The target is a DUF4369 domain-containing protein from Bacteroidota.

Target sequence: MKQYIAIPILAIFALSSCVEKESKIRVQNMLPKALVKNVEWGGIPISSQILPGQTSGTIIVYEDEPYYDIKLPASKPVKFYISLNGDLVYLQTKASFQLNEDDDLTIVIADTTQVFNPLLEKSFSIRNLLKNEPK

Starting binder sequence: SINLSPEDKAAAEAFKKAAKELKEAAALGESEEKLEKMGEKVRSYAEQVKFEKVRNRLLELLSRMLDFIFSEIEIAKQLQ

Folding the sequences together gives this model.
């Protein structure tokens, strides 16, 4: 019983598991007044623009991404510009975000997000930029 | 992973190399005309992939990369 029935069932399941696994990533801009521009995760472009309060389209990442030198699981920072009152600031998150195989990840950019300008190497929160808005 | 033919794997690798060259050319400040021509070359490699799902994926990746490149050029113009 076990040896006959199990073989056909395993063959069916094996065919089903040949489907390439898809990991999903997106970025949510929770900043109330600032645009997020050219946001990327680990060199993978996510969106050229995310309006305040909006979420990017979903990007499908494969285990062995042929365009970028990324193999999942991977843990990478997010880089982006923030646009506030016409001023542009280039930022990188202090934290890295891990994407596993079959993951569905939403990365949130908020005023509490710890960031640094890659040229300056000192981290701070986006909230500090918002507090320095011109009066 | 998907069982891509050797021809499709070769096209995807050519896409990767050409896309890297395009990204590097953009970083060096090459002309928009040259960047557009390089983008068409990258597109041609993506279109060589027979497996539709992978071909569409590469075309979507290229579209986003081109959006980034030309958005970066526009950002640079605003900062001057």
């Amino acid at each position: 019983m076990k040896q006959y029935i199990a073989i056909p069932i395993l063959a069916i399941f094996a065919l089903s598991s040949c489907v390439e696994k898809e990991s999903k990533i997106r970025v949510q801009n929770m900043l109330p007044k600032a645009l997020v521009k050219n946001v990327e995760w680990g060199g993978i472009p996510i969106s050229s623009q995310i309006l305040p309060g909006q979420t990017s389209g979903t990007i499908i990442v494969y285990e062995d991404e042929p365009y970028y030198d990324i193999k999942l699981p991977a843990s990478k920072p997010v880089k982006f510009y923030i646009s506030l009152n016409g001023d542009l600031v280039y930022l990188q998150t202090k934290a890295s975000f891990q994407l596993n195989e079959d993951d569905d990840l939403t990365i949130v950019i908020a005023d509490t997000t710890q960031v640094f300008n890659p040229l300056l190497e000192k981290s701070f929160s986006i909230r500090n930029l918002l507090k320095n808005e011109p009066k | 992973s998907i069982n891509l033919s050797p021809e499709d794997k070769a096209a995807a690798e050519a896409f990767k190399k050409a896309a890297k060259e395009l990204k590097e050319a953009a970083a060096l400040g090459e002309s928009e005309e040259k960047l557009e021509k390089m983008g068409e070359k990258v597109r041609s490699y993506a279109e060589q992939v027979k497996f539709e799902k992978v071909r569409n994926r590469l075309l979507e990746l290229l579209s986003r990369m081109l959006d980034f490149i030309f958005s970066e050029i526009e950002i640079a113009k605003q900062l001057q």

Every structure and effect described here comes from a computational prediction, and none has been measured.

## Trial 1: K16V

K16V replaces a lysine on the binder's first helix that lies against target Pro66 and Tyr67 and forms a salt bridge with Asp69. According to the prediction, the variant binds about as well as the starting design, which stays the current lead. The binder shifts, and its Val16 meets target Ile9 instead. Either the salt bridge is dispensable or the rearranged contacts offset its loss.

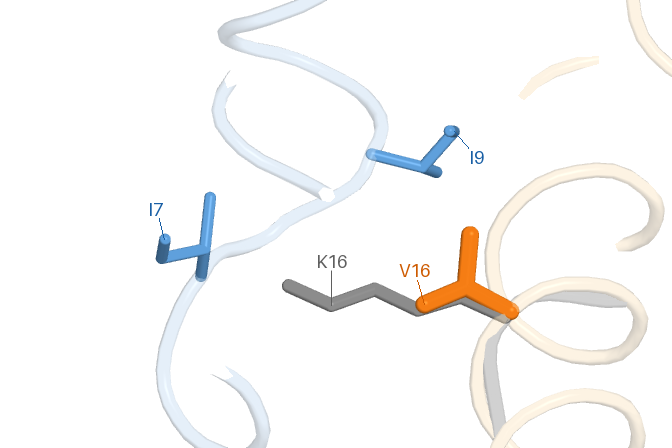
K16V near target Ile7 and Ile9 (blue), with the old binder overlaid on the new pose, the old side chain gray and the new one orange. Each close-up shows one of several predicted models, with close polar atoms joined by dashes; the text counts only contacts that most of the models share.

## Trial 2: E72I+I75Q

E72I+I75Q alters the binder's third helix, where Glu72 hydrogen-bonds to target Asn38 and Tyr81, and Ile75 rests on target Tyr81 and Leu88. Relative to the current lead, the pair is predicted to bind far worse. The variant cannot be placed reliably on the target. Lost hydrogen bonds, a polar group at a hydrophobic contact, or both could be responsible.

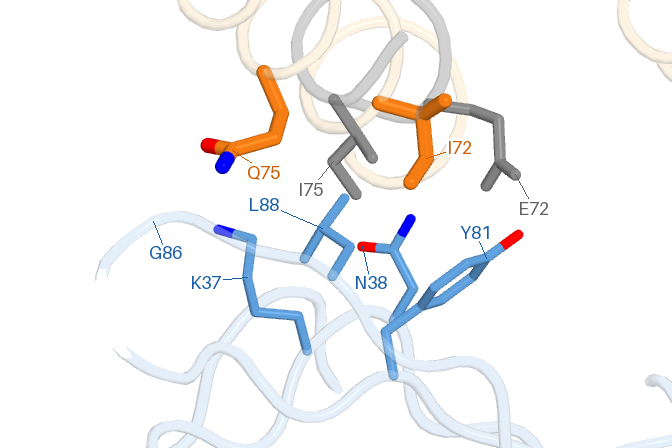
E72I+I75Q with target Lys37, Asn38, Tyr81, Gly86 and Leu88.

## Trial 3: D67Y

D67Y puts an aromatic ring in place of binder Asp67, which only grazes target Ser48 from the third helix. Were the binder to take on this mutation, the expected result would be a loss of binding. No dependable pose emerges to explain why, though tyrosine may be too bulky here.

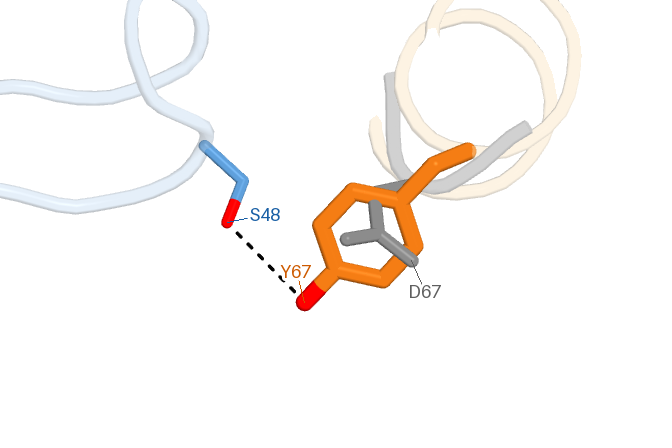
D67Y beside target Ser48.

## Trial 4: A19R

A19R lengthens binder Ala19, a first-helix residue in contact with target Tyr67. The prediction has this variant binding better than the current lead, and it is carried forward. Binder Arg19 hydrogen-bonds to the backbone of target Tyr67. The pose shifts, bringing binder Leu61 onto target Tyr67 and binder Ile75 onto target Asn38, while binder Arg64 loses its hydrogen bond to the backbone of target Pro45. Those secondary changes also accompany K16V without benefit, so arginine's reach to the backbone is the likelier cause.

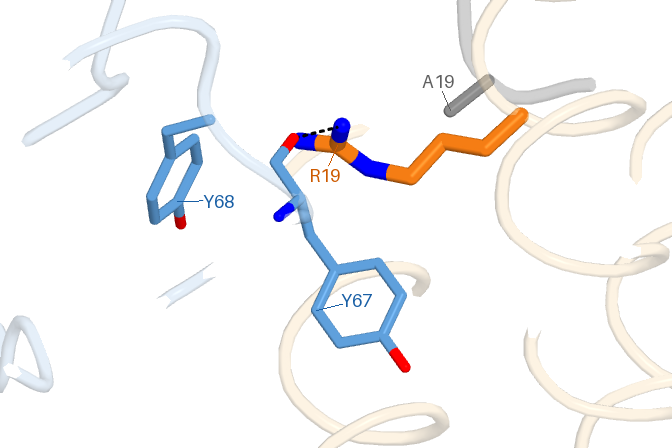
A19R with target Tyr67 and Tyr68.

## Trial 5: F68L

F68L removes a ring on the binder's third helix that lies across target Asn38, Val39, Glu40, Pro45 and Ser47. Compared with the current lead, the variant is expected to bind worse. Binder Leu68 keeps this position's backbone hydrogen bond to target Asn38 and reaches Ser48, but loses Val39. As the binder moves, its Arg57 trades bonds with target Ile60 and Glu65 for a salt bridge with Glu20. The flat ring probably seats the helix better than a branched side chain does.

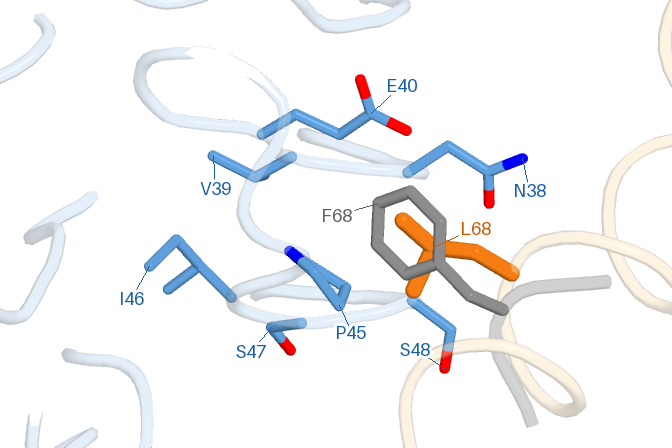
F68L with target Asn38 to Glu40 and Pro45 to Ser48.

## Trial 6: R64V

R64V shortens binder Arg64, which leans on target Ile59 from the third helix. With this mutation, the computed result is an improvement in binding, and A19R+R64V becomes the current lead. Binder Val64 touches both Pro45 and Ile59 of the target, and binder Ile75 gains contact with target Lys37. A compact hydrophobic residue plausibly suits the nonpolar proline and isoleucine better than a long, charged one that has already lost its hydrogen bond.

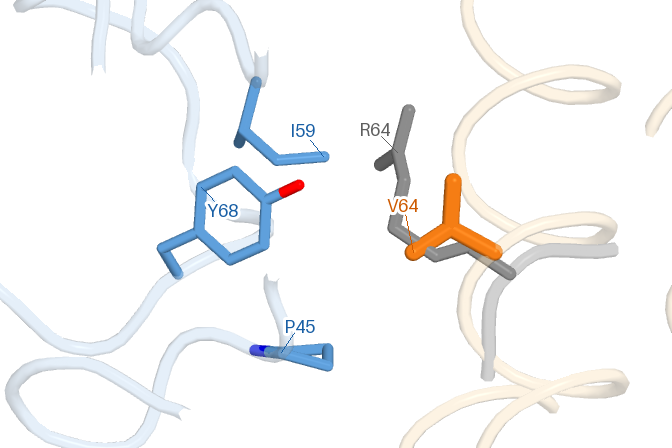
R64V with target Pro45, Ile59 and Tyr68.

## Trial 7: R57K

R57K keeps the charge of binder Arg57, a third-helix residue that hydrogen-bonds to the backbone of target Ile60, lies against Tyr62 and forms a salt bridge with Glu65. According to the prediction, the variant binds worse than the current lead. Binder Lys57 touches target Tyr62 and Tyr67 but makes neither polar interaction. Charge alone seems insufficient, perhaps because arginine's broad guanidinium group can engage several partners at once.

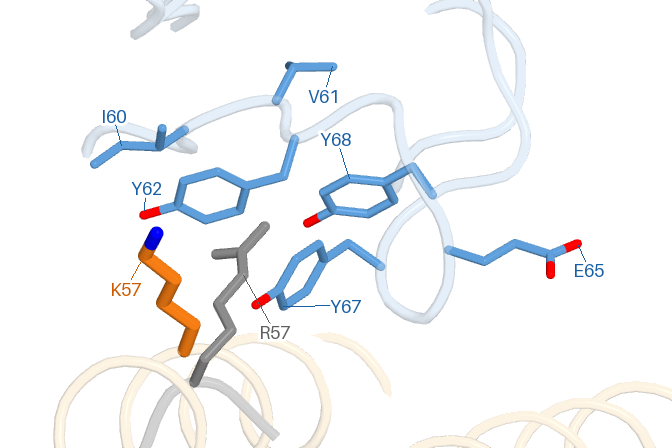
R57K with target Ile60, Tyr62, Glu65 and Tyr67.

## Trial 8: F68H+Q78N

F68H+Q78N changes binder Phe68, now on target Asn38, Val39, Pro45 and Ser47, and binder Gln78, which meets target Leu88 near the end of the third helix. Relative to the current lead, predicted binding is far worse. Binder His68 loses target Val39, and the shorter Asn78 hardly reaches target Leu88. Reduced hydrophobic contact at either site could explain the drop.

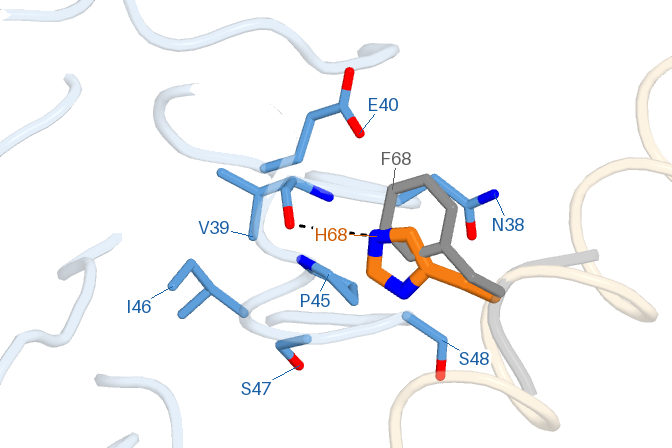
F68H with target Asn38, Val39, Pro45 and Ser47.

## Trial 9: S71I

S71I replaces binder Ser71, a small third-helix residue that hydrogen-bonds to target Asn38. Were the binder to adopt it, the predicted result would be a large loss of binding. The variant has no trustworthy placement, so its contacts are unknown. A bulky, branched side chain may keep the helix from approaching the target closely.

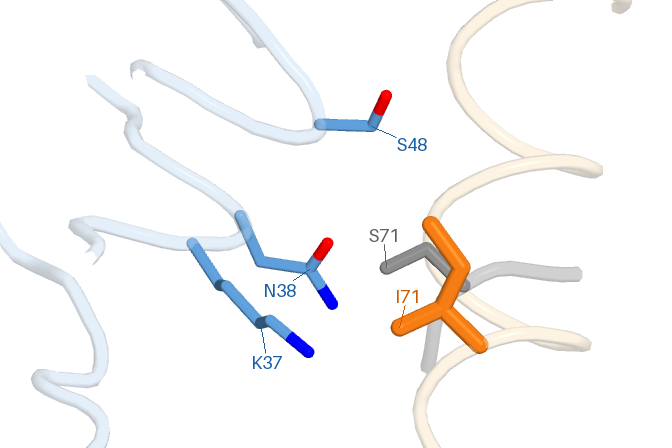
S71I with target Lys37, Asn38 and Ser48.

## Trial 10: I75V

I75V trims a single carbon from binder Ile75, which nestles among target Lys37, Asn38, Tyr81 and Leu88. As modelled, the variant binds far worse than the current lead. Binder Val75 retains only target Tyr81 and Leu88. Binder Leu79 also leaves target Leu88, and the salt bridge from binder Arg57 to target Glu65 disappears. Isoleucine's extra length apparently fills this site and steadies the helix.

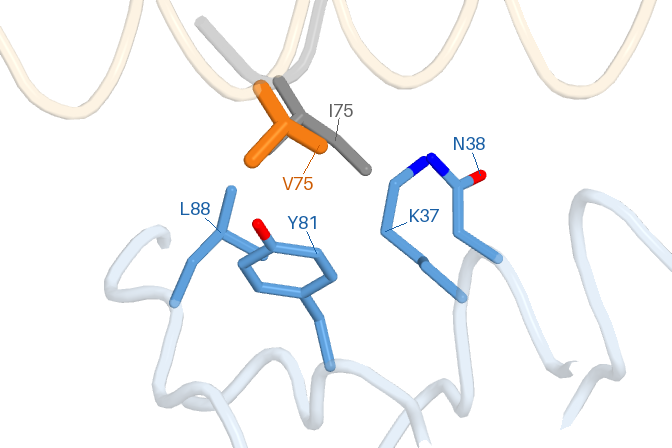
I75V with target Lys37, Asn38, Tyr81 and Leu88.

## Trial 11: F15P

F15P substitutes proline for binder Phe15, which sits against target Tyr67 from the first helix. Against the current lead, it is predicted to bind worse. Binder Pro15 makes no consistent contact, and the pose shifts. Target Tyr67 loses its contact with binder Lys16 and its hydrogen bond with Arg19, and engages binder Lys23 instead. Both the missing ring and proline's tendency to distort helices may contribute.

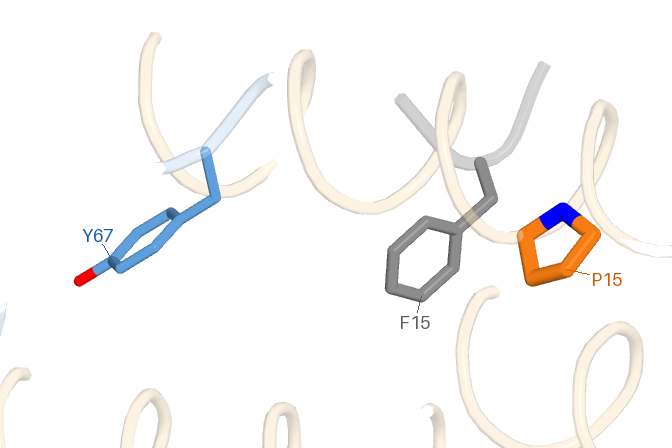
F15P beside target Tyr67.

## Trial 12: L58W+I75V

L58W+I75V enlarges binder Leu58, a third-helix neighbor of target Tyr67, and again shortens binder Ile75 at target Lys37, Asn38, Tyr81 and Leu88. Taking on both would be expected to cause a large loss of binding. The variant's position on the target is uncertain. I75V alone is already very costly, so little can be inferred about tryptophan except that it offers no rescue.

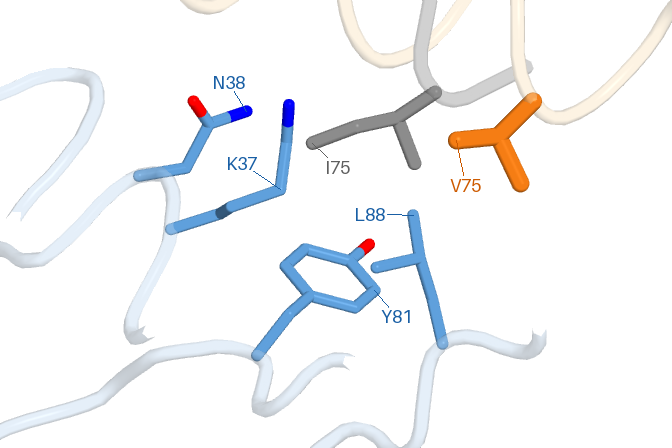
The I75V mutation of this pair, with target Lys37, Asn38, Tyr81 and Leu88.

## Trial 13: I75K

I75K brings a positive charge to the site where binder Ile75 meets target Lys37, Asn38, Tyr81 and Leu88. According to the prediction, the variant binds far worse than the current lead. No reliable pose is found, but a lysine would plausibly be ill suited to a largely hydrophobic contact beside the target's own Lys37.

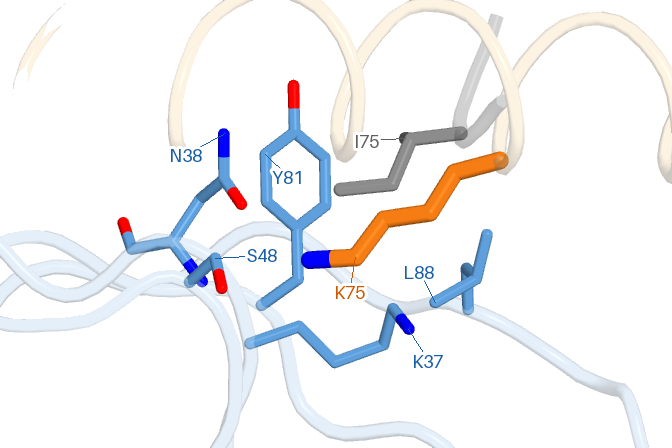
I75K overlaid on the earlier design's pose, with target Lys37, Asn38, Ser48, Tyr81 and Leu88.

## Trial 14: I75F

I75F places a larger hydrophobic side chain among the same target neighbors of binder Ile75. Relative to the current lead, it is computed to bind far worse. Again the binder cannot be positioned with confidence. With valine and phenylalanine both disfavored, the site seems to select for shape as well as hydrophobicity.

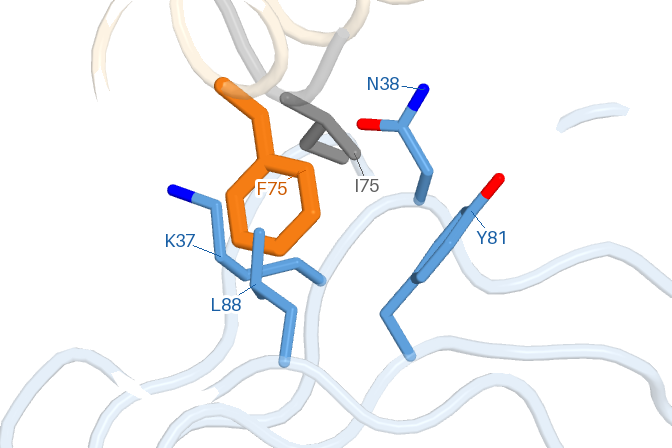
I75F overlaid on the earlier design's pose, with target Lys37, Asn38, Tyr81 and Leu88.

## Trial 15: E72K

E72K reverses the charge of binder Glu72, which in the current lead only brushes target Asn38. Were the binder to carry it, the prediction is for essentially no change in binding, and it is not kept. The pose shifts, but binder Lys72 is just as peripheral. This tolerance points toward I75Q as the problem in trial 2, although the replacement at 72 differs there and Glu72 has hydrogen bonds to lose.

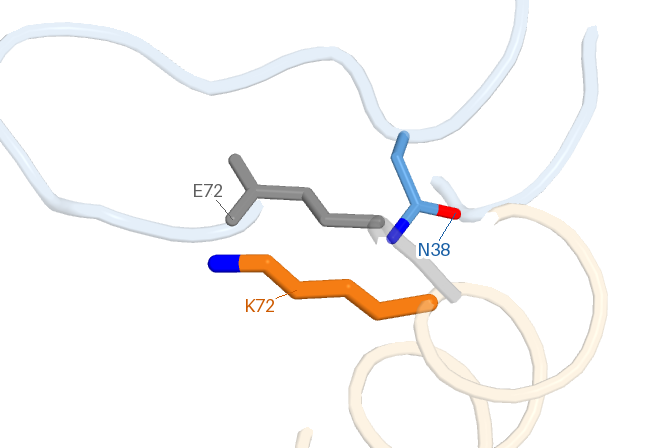
E72K beside target Asn38.

## Trial 16: F15L+F68W

F15L+F68W exchanges binder Phe15, on target Tyr67, and binder Phe68, on target Asn38, Val39, Pro45 and Ser47. The prediction has the variant binding far worse than the current lead. In a shifted pose, binder Leu15 still touches target Tyr67. Binder Trp68 adds a hydrogen bond to the backbone of target Asn38 and reaches Glu40, but loses Val39 and Ser47. Every replacement tried at binder position 68 loses target Val39, which is suggestive, but F15L may share the blame.

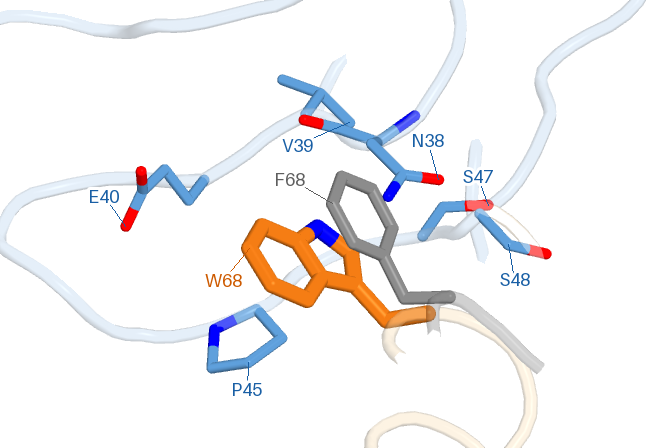
F68W with target Asn38, Val39, Glu40, Pro45 and Ser47, with the old binder overlaid on the new pose.

## Trial 17: A12E+S71G

A12E+S71G extends binder Ala12, which skims target Tyr67 from the first helix, and removes the side chain of binder Ser71, hydrogen-bonded to target Asn38. Relative to the current lead, the pair is predicted to bind better, and both mutations are carried forward. Binder Glu12 hydrogen-bonds to target Tyr67. Binder Gly71 has only faint contact with target Asn38 and Ser48, but binder Asp67 now hydrogen-bonds to the side chain and backbone of that serine. Glycine may allow a closer approach, which would also fit the S71I result, but neither mutation is tested alone.

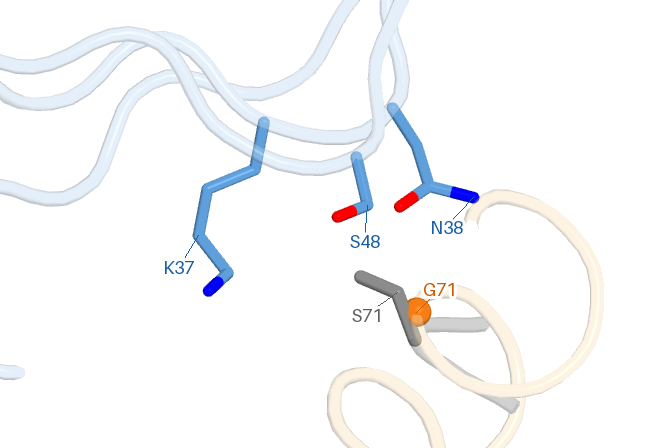
S71G with target Lys37, Asn38 and Ser48.

## Trial 18: F15W+Q78E

F15W+Q78E enlarges binder Phe15, against target Tyr67, and gives a negative charge to binder position 78, where glutamine touches target Leu88. Were the binder to take on both, the expected result would be a loss of binding, so the current lead stands. Both contacts persist, and binder Glu78 adds a salt bridge with target Lys37. The contacts do not explain the decline.

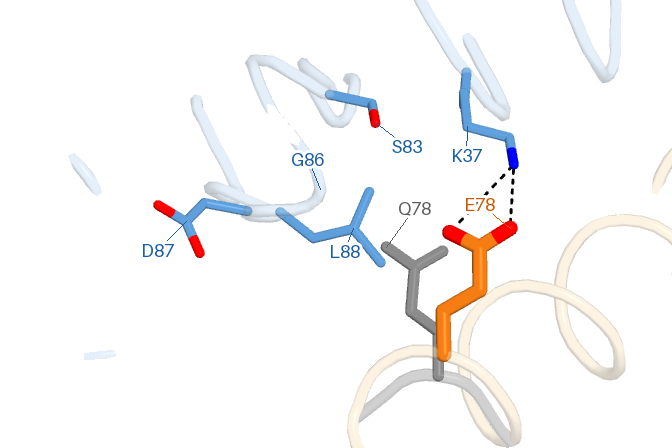
Q78E with target Lys37, Ser83, Gly86, Asp87 and Leu88.

## The resulting design

The best design overall carries A12E+A19R+R64V+S71G. It is predicted to bind far better than the starting design, and its interface is modelled with confidence.

Final binder sequence: SINLSPEDKAAEEAFKKARKELKEAAALGESEEKLEKMGEKVRSYAEQVKFEKVRNRLLELLSVMLDFIFGEIEIAKQLQ

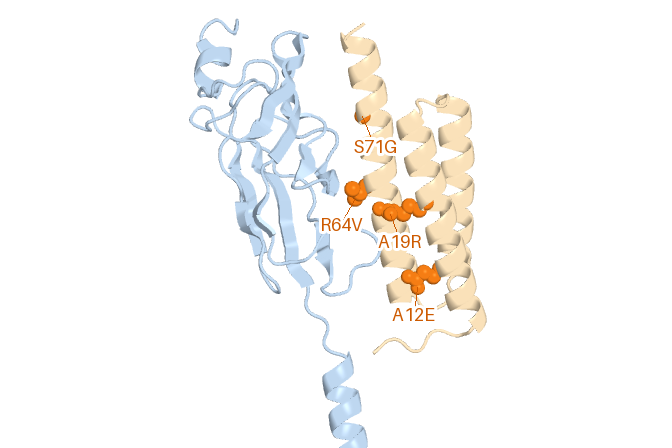
The final complex, with the target pale blue, the binder pale orange and side chains that differ from the start shown as orange spheres.

## What the target wants from a binder

The predictions favor a third helix with closely fitted hydrophobic side chains. Binder Ile75, among target Lys37, Asn38, Tyr81 and Leu88, is the clearest case, since the smaller, larger and charged replacements all fare far worse. Phenylalanine is preferred at binder position 68, over target Asn38, Val39 and Pro45, and valine does better than arginine at position 64, against target Pro45 and Ile59.

Polar contacts on the same helix also appear to matter. The predictions favor arginine at binder position 57, where it links the backbone of target Ile60 with Glu65. They also favor a small residue at binder position 71, with Asp67 available to hydrogen-bond to target Ser48.

Target Tyr67 is the other focus. The best design surrounds it with the binder's Phe15, Lys16, Leu58 and Leu61, and with hydrogen bonds from Arg19 and Glu12. The benefit of Arg19 is seen in isolation, whereas Glu12 is supported only together with Gly71.

The predictions argue against bulk at binder positions 67 and 71, proline at 15, and even conservative swaps at 57, 68 and 75. K16V and E72K are tolerated without gain. An added hydrogen bond or salt bridge is no guarantee of better predicted binding, so preserving the fit of binder Phe68 and Ile75 comes first.